The target is a Rha family transcriptional regulator from Enterobacterales, possibly represented here by a single domain. Its binding site is mostly helical, with a few loop residues, and the binder is a nanobody.

Target sequence: MTMQSNNIDLMNDKLVDMVFITEFTGLSDKWFYKLISEGKFPKPIKLGRSSRWKESELKEWLYERIEQSRL

Starting nanobody: EVQLVESGGGLVQPGGSLRLSCAASGFTSPTVLSAWFRQAPGKEREGVSGIIEALGSTYYADSVKGRFTISSDNAKNTVYLQMNSLRPEDTAVYYCARLTLEPGGGSEVELRVYWGKGTLVTVSS

Predicted structure:
Amino acid sequence: MTMQSNNIDLMNDKLVDMVFITEFTGLSDKWFYKLISEGKFPKPIKLGRSSRWKESELKEWLYERIEQSRL
Amino acid sequence: EVQLVESGGGLVQPGGSLRLSCAASGFTSPTVLSAWFRQAPGKEREGVSGIIEALGSTYYADSVKGRFTISSDNAKNTVYLQMNSLRPEDTAVYYCARLTLEPGGGSEVELRVYWGKGTLVTVSS
Repeated sequence: MTMQSNNIDLMNDKLVDMVFITEFTGLSDKWFYKLISEGKFPKPIKLGRSSRWKESELKEWLYERIEQSRL
Repeated sequence: EVQLVESGGGLVQPGGSLRLSCAASGFTSPTVLSAWFRQAPGKEREGVSGIIEALGSTYYADSVKGRFTISSDNAKNTVYLQMNSLRPEDTAVYYCARLTLEPGGGSEVELRVYWGKGTLVTVSS
């Protein structure tokens, strides 16, 4: 239980798909695939032909955007 | 037009409670994070609490942990801040904020921040 991201709630680290991500952010799937190709968004977990991401990865990506904006 | 309207501020004695509301209208992009900030006279604005509703994540400044609770009612497009055990140092104008994302140039993502006009909270004997 002592990974680099200590105190992560492992029971709540759900997987989400691209439909969820686009609805959450309002950005298109093409935008995210471009970000992935440029190393600016996490690569998916591949489950056969399906792509999934951890909810924690999406949250961390969002926090990085907020931090860079200097609220 | 985008509007954020805070309500629920007022005068309260130390140890008392208030519930702030932030009603949103006119948004065309999804909200990725809702937050409360506060600004006391002569001080810089500081973050108080935030919520990422879609992910069930909340954040609290250390100074308010255990006393304040952020929540949302998606059907009413409203975010709340329950403030308990209020102290004189909580006196400030409280602002709600909503954050949205937009495509930027190239592969950049731009963050948009929308602010309410604020509601005054005074904690005094």

Residues are numbered sequentially along each chain, without an antibody scheme. All structures and changes in binding described here are computed, and none is measured. Each variant is made from, and compared with, the best design so far, called the template.

## Position 33 in CDR1

With Leu33Met, predicted affinity rises. The binder's leucine only grazes target Tyr63 and Ile66, and methionine only grazes Ile66. A longer, flexible side chain may settle better at this edge, but the contacts do not explain the gain. Met33 enters the template.

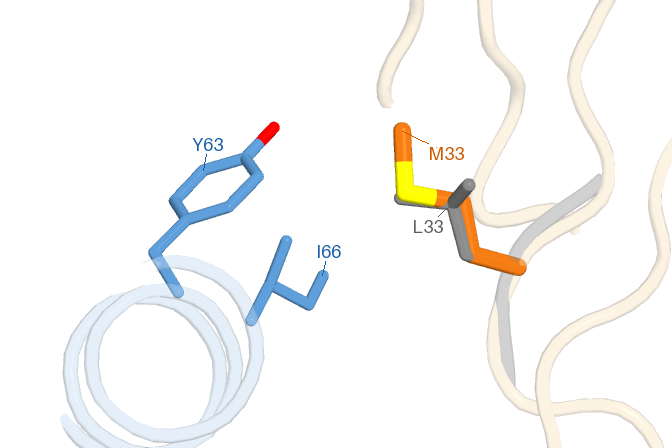
Leu33Met beside target Tyr63 and Ile66, with the old side chain gray, the new one orange and target residues blue. These views use one predicted model apiece and draw its polar contacts as dashes; some don't hold up in repeat predictions, and the text doesn't count them.

## Position 109 in CDR3

Val109Thr is predicted to destabilize the complex severely, and no reliable binding pose emerges. The binder's valine lies against target Leu27, Trp31, Trp61 and Arg65. Threonine exchanges a methyl for a hydroxyl, which may be poorly accommodated among these largely nonpolar neighbors in the present loop.

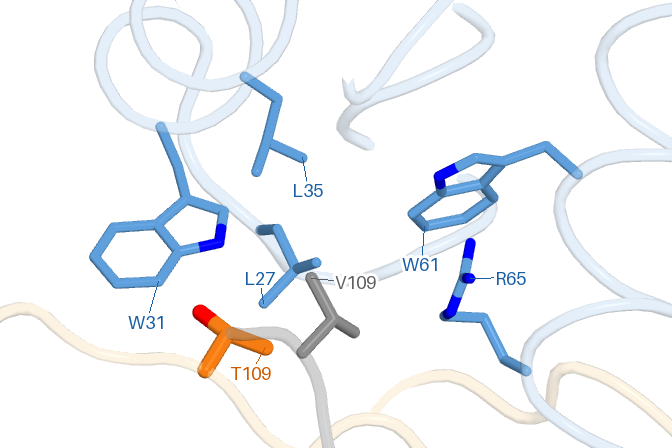
Val109Thr overlaid on the template's pose, with target Leu27, Trp31, Trp61 and Arg65.

## Replacements across the three CDRs

Predicted affinity falls sharply for Pro30Asn/Ala54His/Leu99Val/Gly106Ile, which cannot be placed confidently on the target. In the template, Pro30 rests on target Thr25 and Gly26, Ala54 on Phe24 and Leu99 on Ile66, while Gly106 skims Trp31 and Lys34. Several nonpolar contacts are altered together, so no single replacement can be blamed.

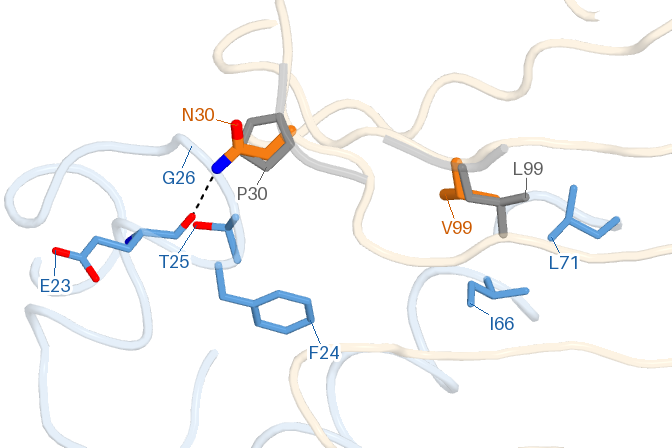
Pro30Asn and Leu99Val, with target residues including Thr25, Gly26, Ile66 and Leu71.

## Position 102 in CDR3

Glu102Gln leaves predicted affinity essentially unchanged. Both side chains merely brush target Leu27, suggesting that the binder's charge here contributes little. The template keeps glutamate.

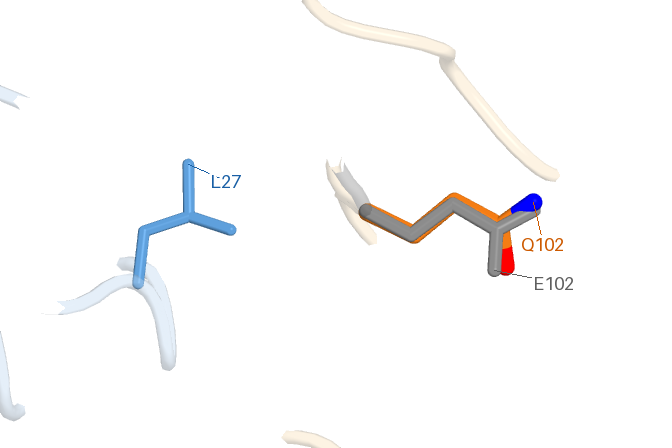
Glu102Gln beside target Leu27.

## Valine at position 111

Leu111Val is predicted to be about neutral. The binder's leucine contacts target Ile66 and Ser69, and valine keeps these while adding Arg65. A smaller aliphatic residue seems sufficient against this helix, but the template is unchanged.

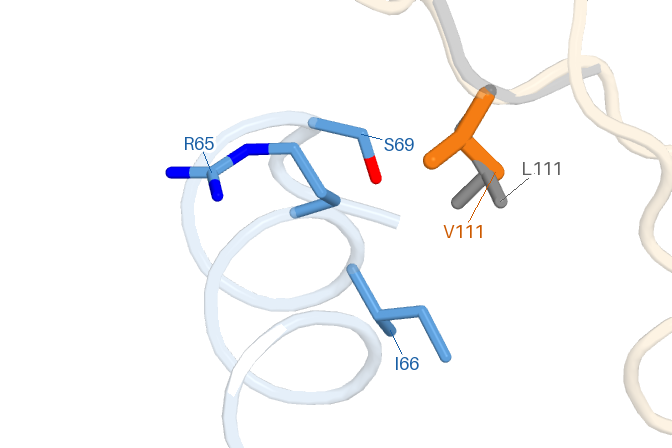
Leu111Val with target Arg65, Ile66 and Ser69.

## Tryptophan at position 111

For Leu111Trp, predicted affinity falls steeply and the pose becomes uncertain. The rigid indole is probably too large for the space that the binder's leucine occupies against target Ile66 and Ser69.

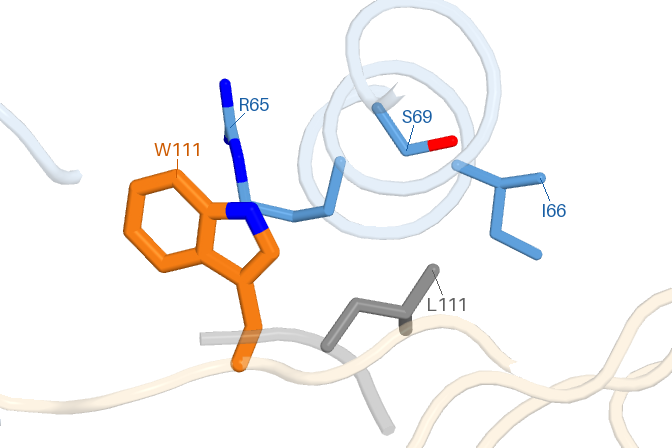
Leu111Trp with target Arg65, Ile66 and Ser69.

## Isoleucine at position 55

Leu55Ile makes little difference to predicted affinity. In CDR2, the binder's leucine meets target Phe20, Phe24, Glu55 and Lys59. Isoleucine loses Phe24 but retains the rest, so this patch appears to accept a change in hydrophobic shape. Leucine stays.

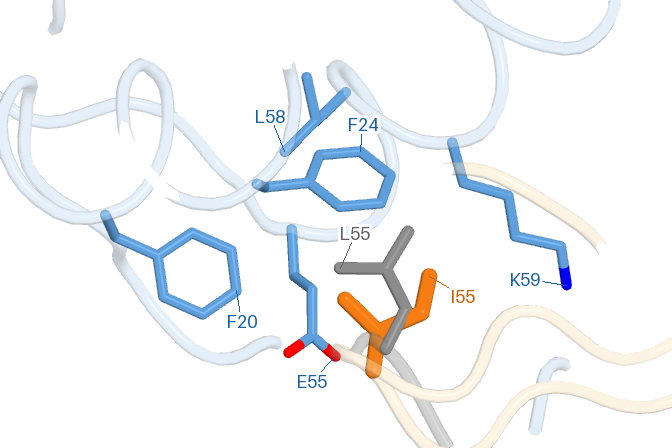
Leu55Ile among target Phe20, Phe24, Glu55, Leu58 and Lys59.

## Position 107 in CDR3

Predicted affinity holds steady with Ser107Tyr. The binder's serine touches target Lys34 and hydrogen-bonds to Glu38 and Lys40. Tyrosine gives up those bonds and lies against Trp31 and Lys34, while binder Ile52 gains contact with target Lys59. The added packing may offset the lost bonds, and serine is retained.

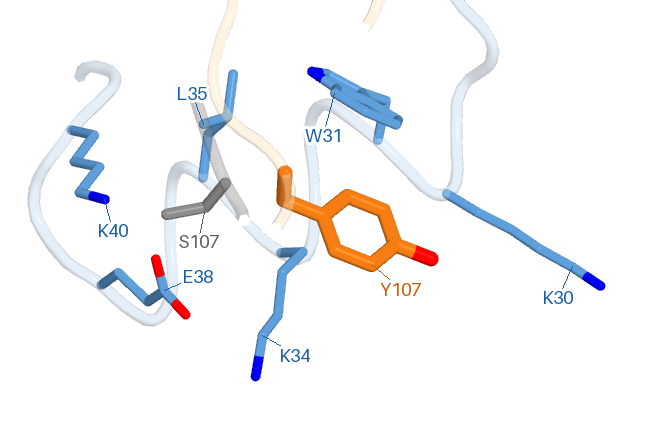
Ser107Tyr with target Trp31, Lys34, Glu38 and Lys40.

## Valine at position 33

Met33Val is predicted to destabilize the complex strongly. Like methionine, valine makes only marginal contact, here with target Leu62 and Ile66. Elsewhere, binder Leu55 loses target Phe24, while binder Leu99 and Leu111 gain target Leu71. The short, branched side chain may shift how the nanobody sits, an effect its own contacts would not reveal.

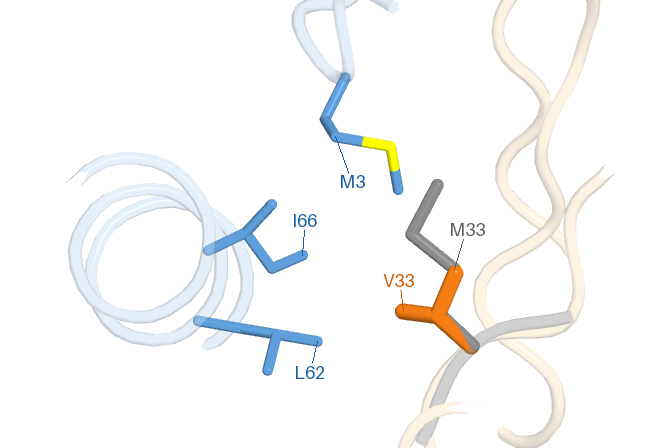
Met33Val near target Leu62 and Ile66.

## Tyrosine at position 109

A large fall in predicted affinity follows Val109Tyr, and no dependable pose is found. The recess formed by target Leu27, Trp31, Trp61 and Arg65 holds the binder's valine and probably lacks room for an aromatic ring.

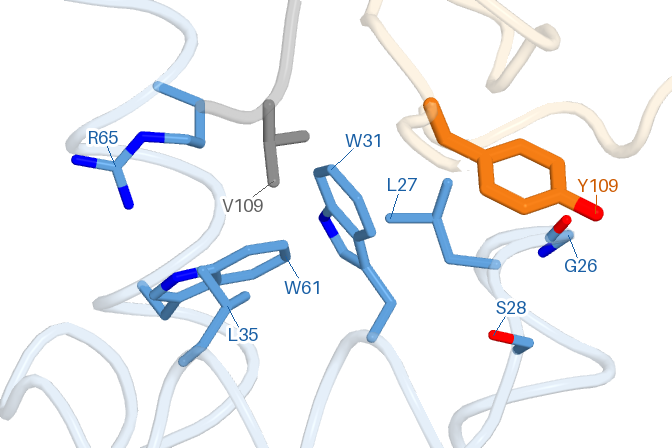
Val109Tyr superimposed on the template's pose, with target Leu27, Trp31, Trp61 and Arg65.

## Tyrosine at position 106

Gly106Tyr is predicted to destabilize the complex greatly, leaving its arrangement unresolved. The binder's glycine has only glancing contact with target Trp31 and Lys34, so little direct packing is at stake. A bulky ring may instead disturb the conformation of CDR3.

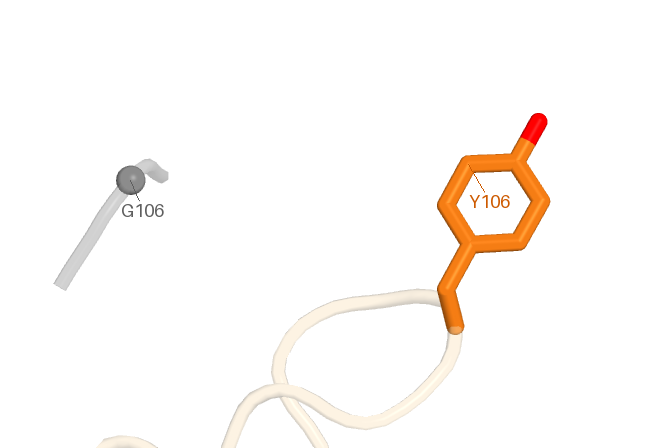
Gly106Tyr laid onto the template's pose, with no target residue near enough to draw.

## Position 31 in CDR1

Predicted affinity falls with Thr31Phe. Neither residue makes lasting contact with the target, and binder Leu99 even gains target Leu71. The contacts do not account for the loss, which may arise within CDR1.

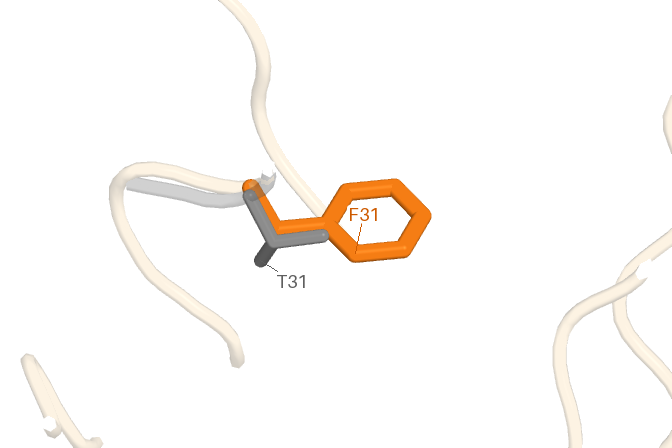
Thr31Phe, with no target residue within drawing range.

## Leucine at position 106

With Gly106Leu, predicted affinity drops sharply and no convincing pose remains. Leucine thus fares like tyrosine in place of the glycine that skims target Trp31 and Lys34, suggesting that hydrophobic bulk suits this part of CDR3 poorly.

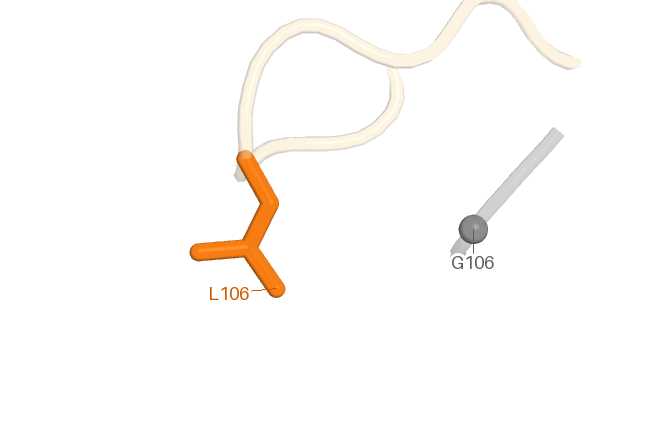
Gly106Leu overlaid on the template's pose, with no target residue close enough to show.

## Position 101 in CDR3

Leu101Ile is predicted to destabilize the complex severely, without yielding a trustworthy pose. The binder's leucine nestles among target Thr25, Leu27, Trp61 and Leu62. Isoleucine is equally large but branches nearer the backbone, so this pocket appears to demand shape as well as hydrophobicity.

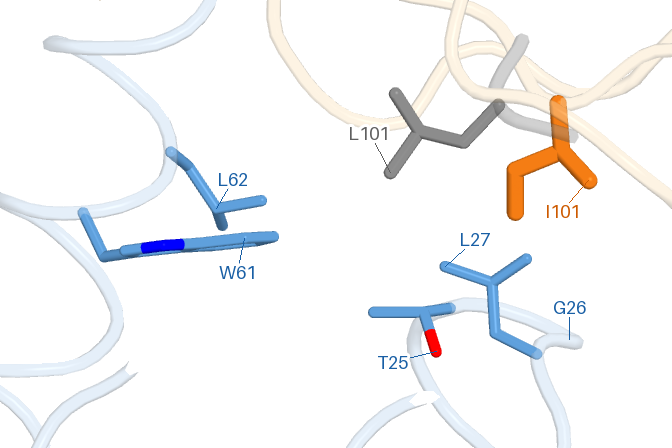
Leu101Ile with target Thr25, Leu27, Trp61 and Leu62.

## Combined replacements in CDR3

Glu102Gln/Gly105Pro/Gly106Asp/Leu111Val is predicted to stabilize the complex. Binder Gln102 still brushes target Leu27, Pro105 has no persistent target contact, and Val111 again adds target Arg65. Unlike the glycine it replaces, Asp106 forms a backbone hydrogen bond with target Lys40. Binder Ser107 trades its bond to Lys40 for one to Lys34, and binder Leu99 gains target Leu71.

Glu102Gln and Leu111Val are each neutral alone, which points tentatively to positions 105 and 106. Proline could stiffen the loop, and aspartate could suit the nearby target lysines, but neither is tested separately. The whole set enters the template.

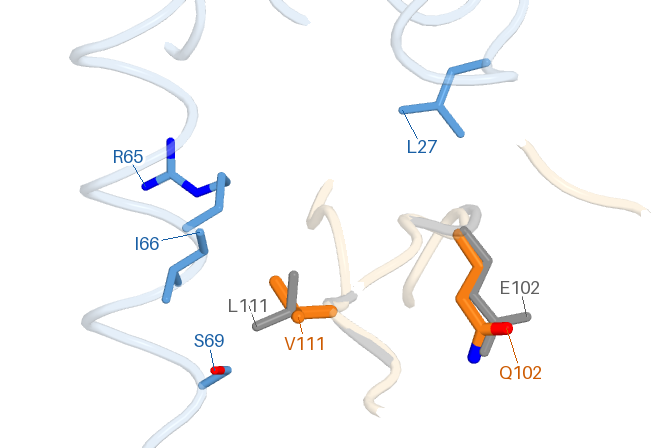
Leu111Val and Glu102Gln with target Leu27, Arg65, Ile66 and Ser69.

## Threonine at position 109 revisited

On the new template, Val109Thr raises predicted affinity. The binder's valine here contacts target Leu27, Trp61 and Arg65. Threonine loses Leu27, keeps the others and hydrogen-bonds to Trp31, while binder Ser107 comes to rest against target Lys40. Since the same replacement was strongly unfavorable earlier, the altered CDR3 may now position the hydroxyl where it finds a partner. Thr109 is carried forward.

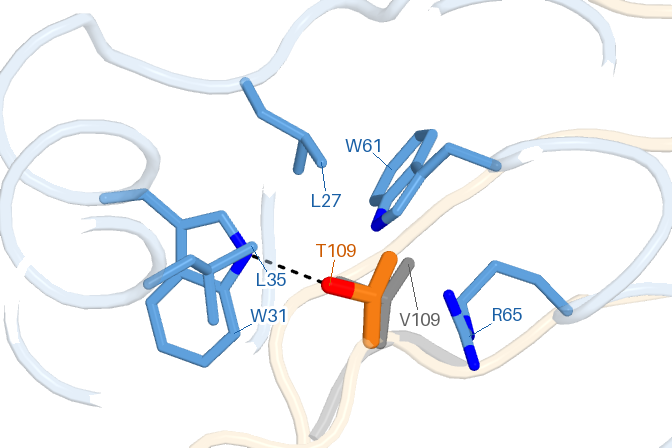
Val109Thr with target Leu27, Trp31, Trp61 and Arg65.

## Position 108 in CDR3

Glu108Gln has no appreciable effect on predicted affinity. The binder's glutamate forms a salt bridge with target Lys40, whereas glutamine only grazes Trp31, Lys40 and Gln68. The ion pair seems to add little, perhaps because water competes for both charges. The template keeps Glu108.

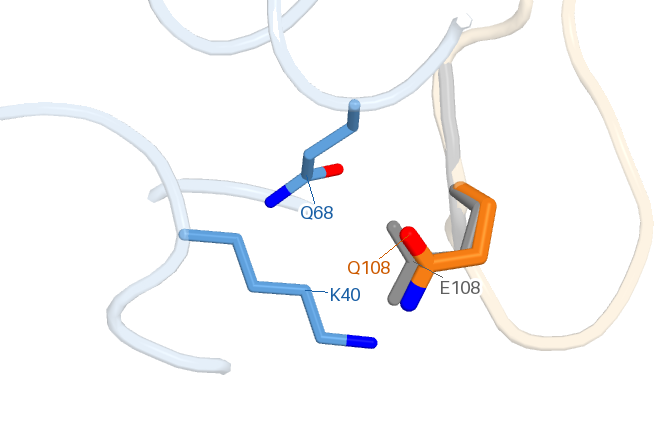
Glu108Gln beside target Lys40 and Gln68.

## Methionine at position 55

Predicted affinity is much the same with Leu55Met. The binder's methionine exchanges target Phe20 for Leu58 while keeping Phe24, Glu55 and Lys59. As with isoleucine, a similarly sized hydrophobic residue appears to serve equally well, and leucine remains.

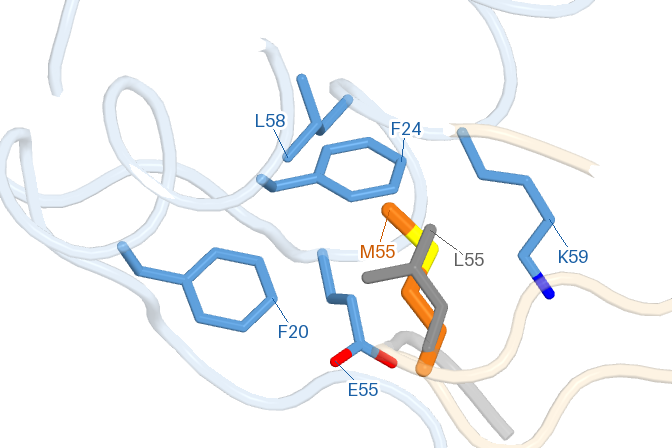
Leu55Met among target Phe20, Phe24, Glu55, Leu58 and Lys59.

## The resulting design and the target's preferences

The best design carries Leu33Met/Glu102Gln/Gly105Pro/Gly106Asp/Val109Thr/Leu111Val. Its predicted affinity is far above that of the starting nanobody, and its interface is modelled with confidence.

Final nanobody: EVQLVESGGGLVQPGGSLRLSCAASGFTSPTVMSAWFRQAPGKEREGVSGIIEALGSTYYADSVKGRFTISSDNAKNTVYLQMNSLRPEDTAVYYCARLTLQPGPDSETEVRVYWGKGTLVTVSS

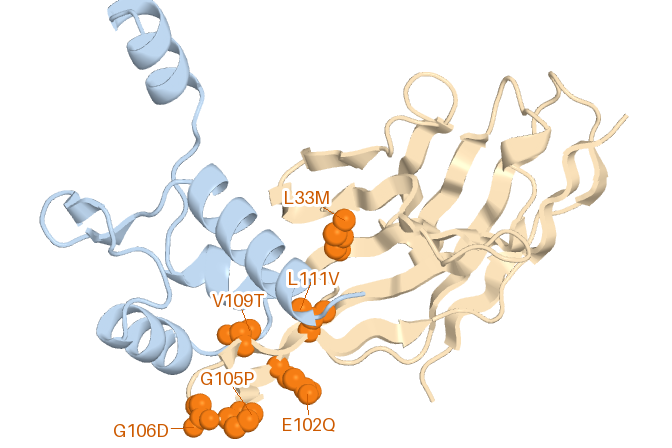
The whole final complex, with the target pale blue, the binder pale orange and side chains that differ from the start shown as orange spheres.

The predictions favor a largely hydrophobic interface. Binder Val32, Ile52, Ala54 and Leu55 cover the patch around target Phe24, with isoleucine or methionine also acceptable at 55. Binder Leu101 fills the pocket beside target Trp61 and Leu62, and Pro103 lies against target Leu27 and Trp31. Binder Leu99, Val111 and Val113 cover the stretch from target Arg65 to Leu71, where position 111 accepts valine or leucine. Methionine, which contacts target Tyr63 in the final model, is the preferred residue tested at binder position 33.

Binder position 109 favors a small side chain, with threonine preferred only in the remodelled CDR3, where it bonds to target Trp31. That loop carries Pro105 and Asp106, favored as part of a set, and presents polar groups to target Glu38 and Lys40, although the side-chain bonds at 107 and 108 each appear dispensable. The predictions disfavor valine at binder position 33, phenylalanine at 31, isoleucine at 101, bulky hydrophobic residues at 106, and large aromatic rings at 109 and 111.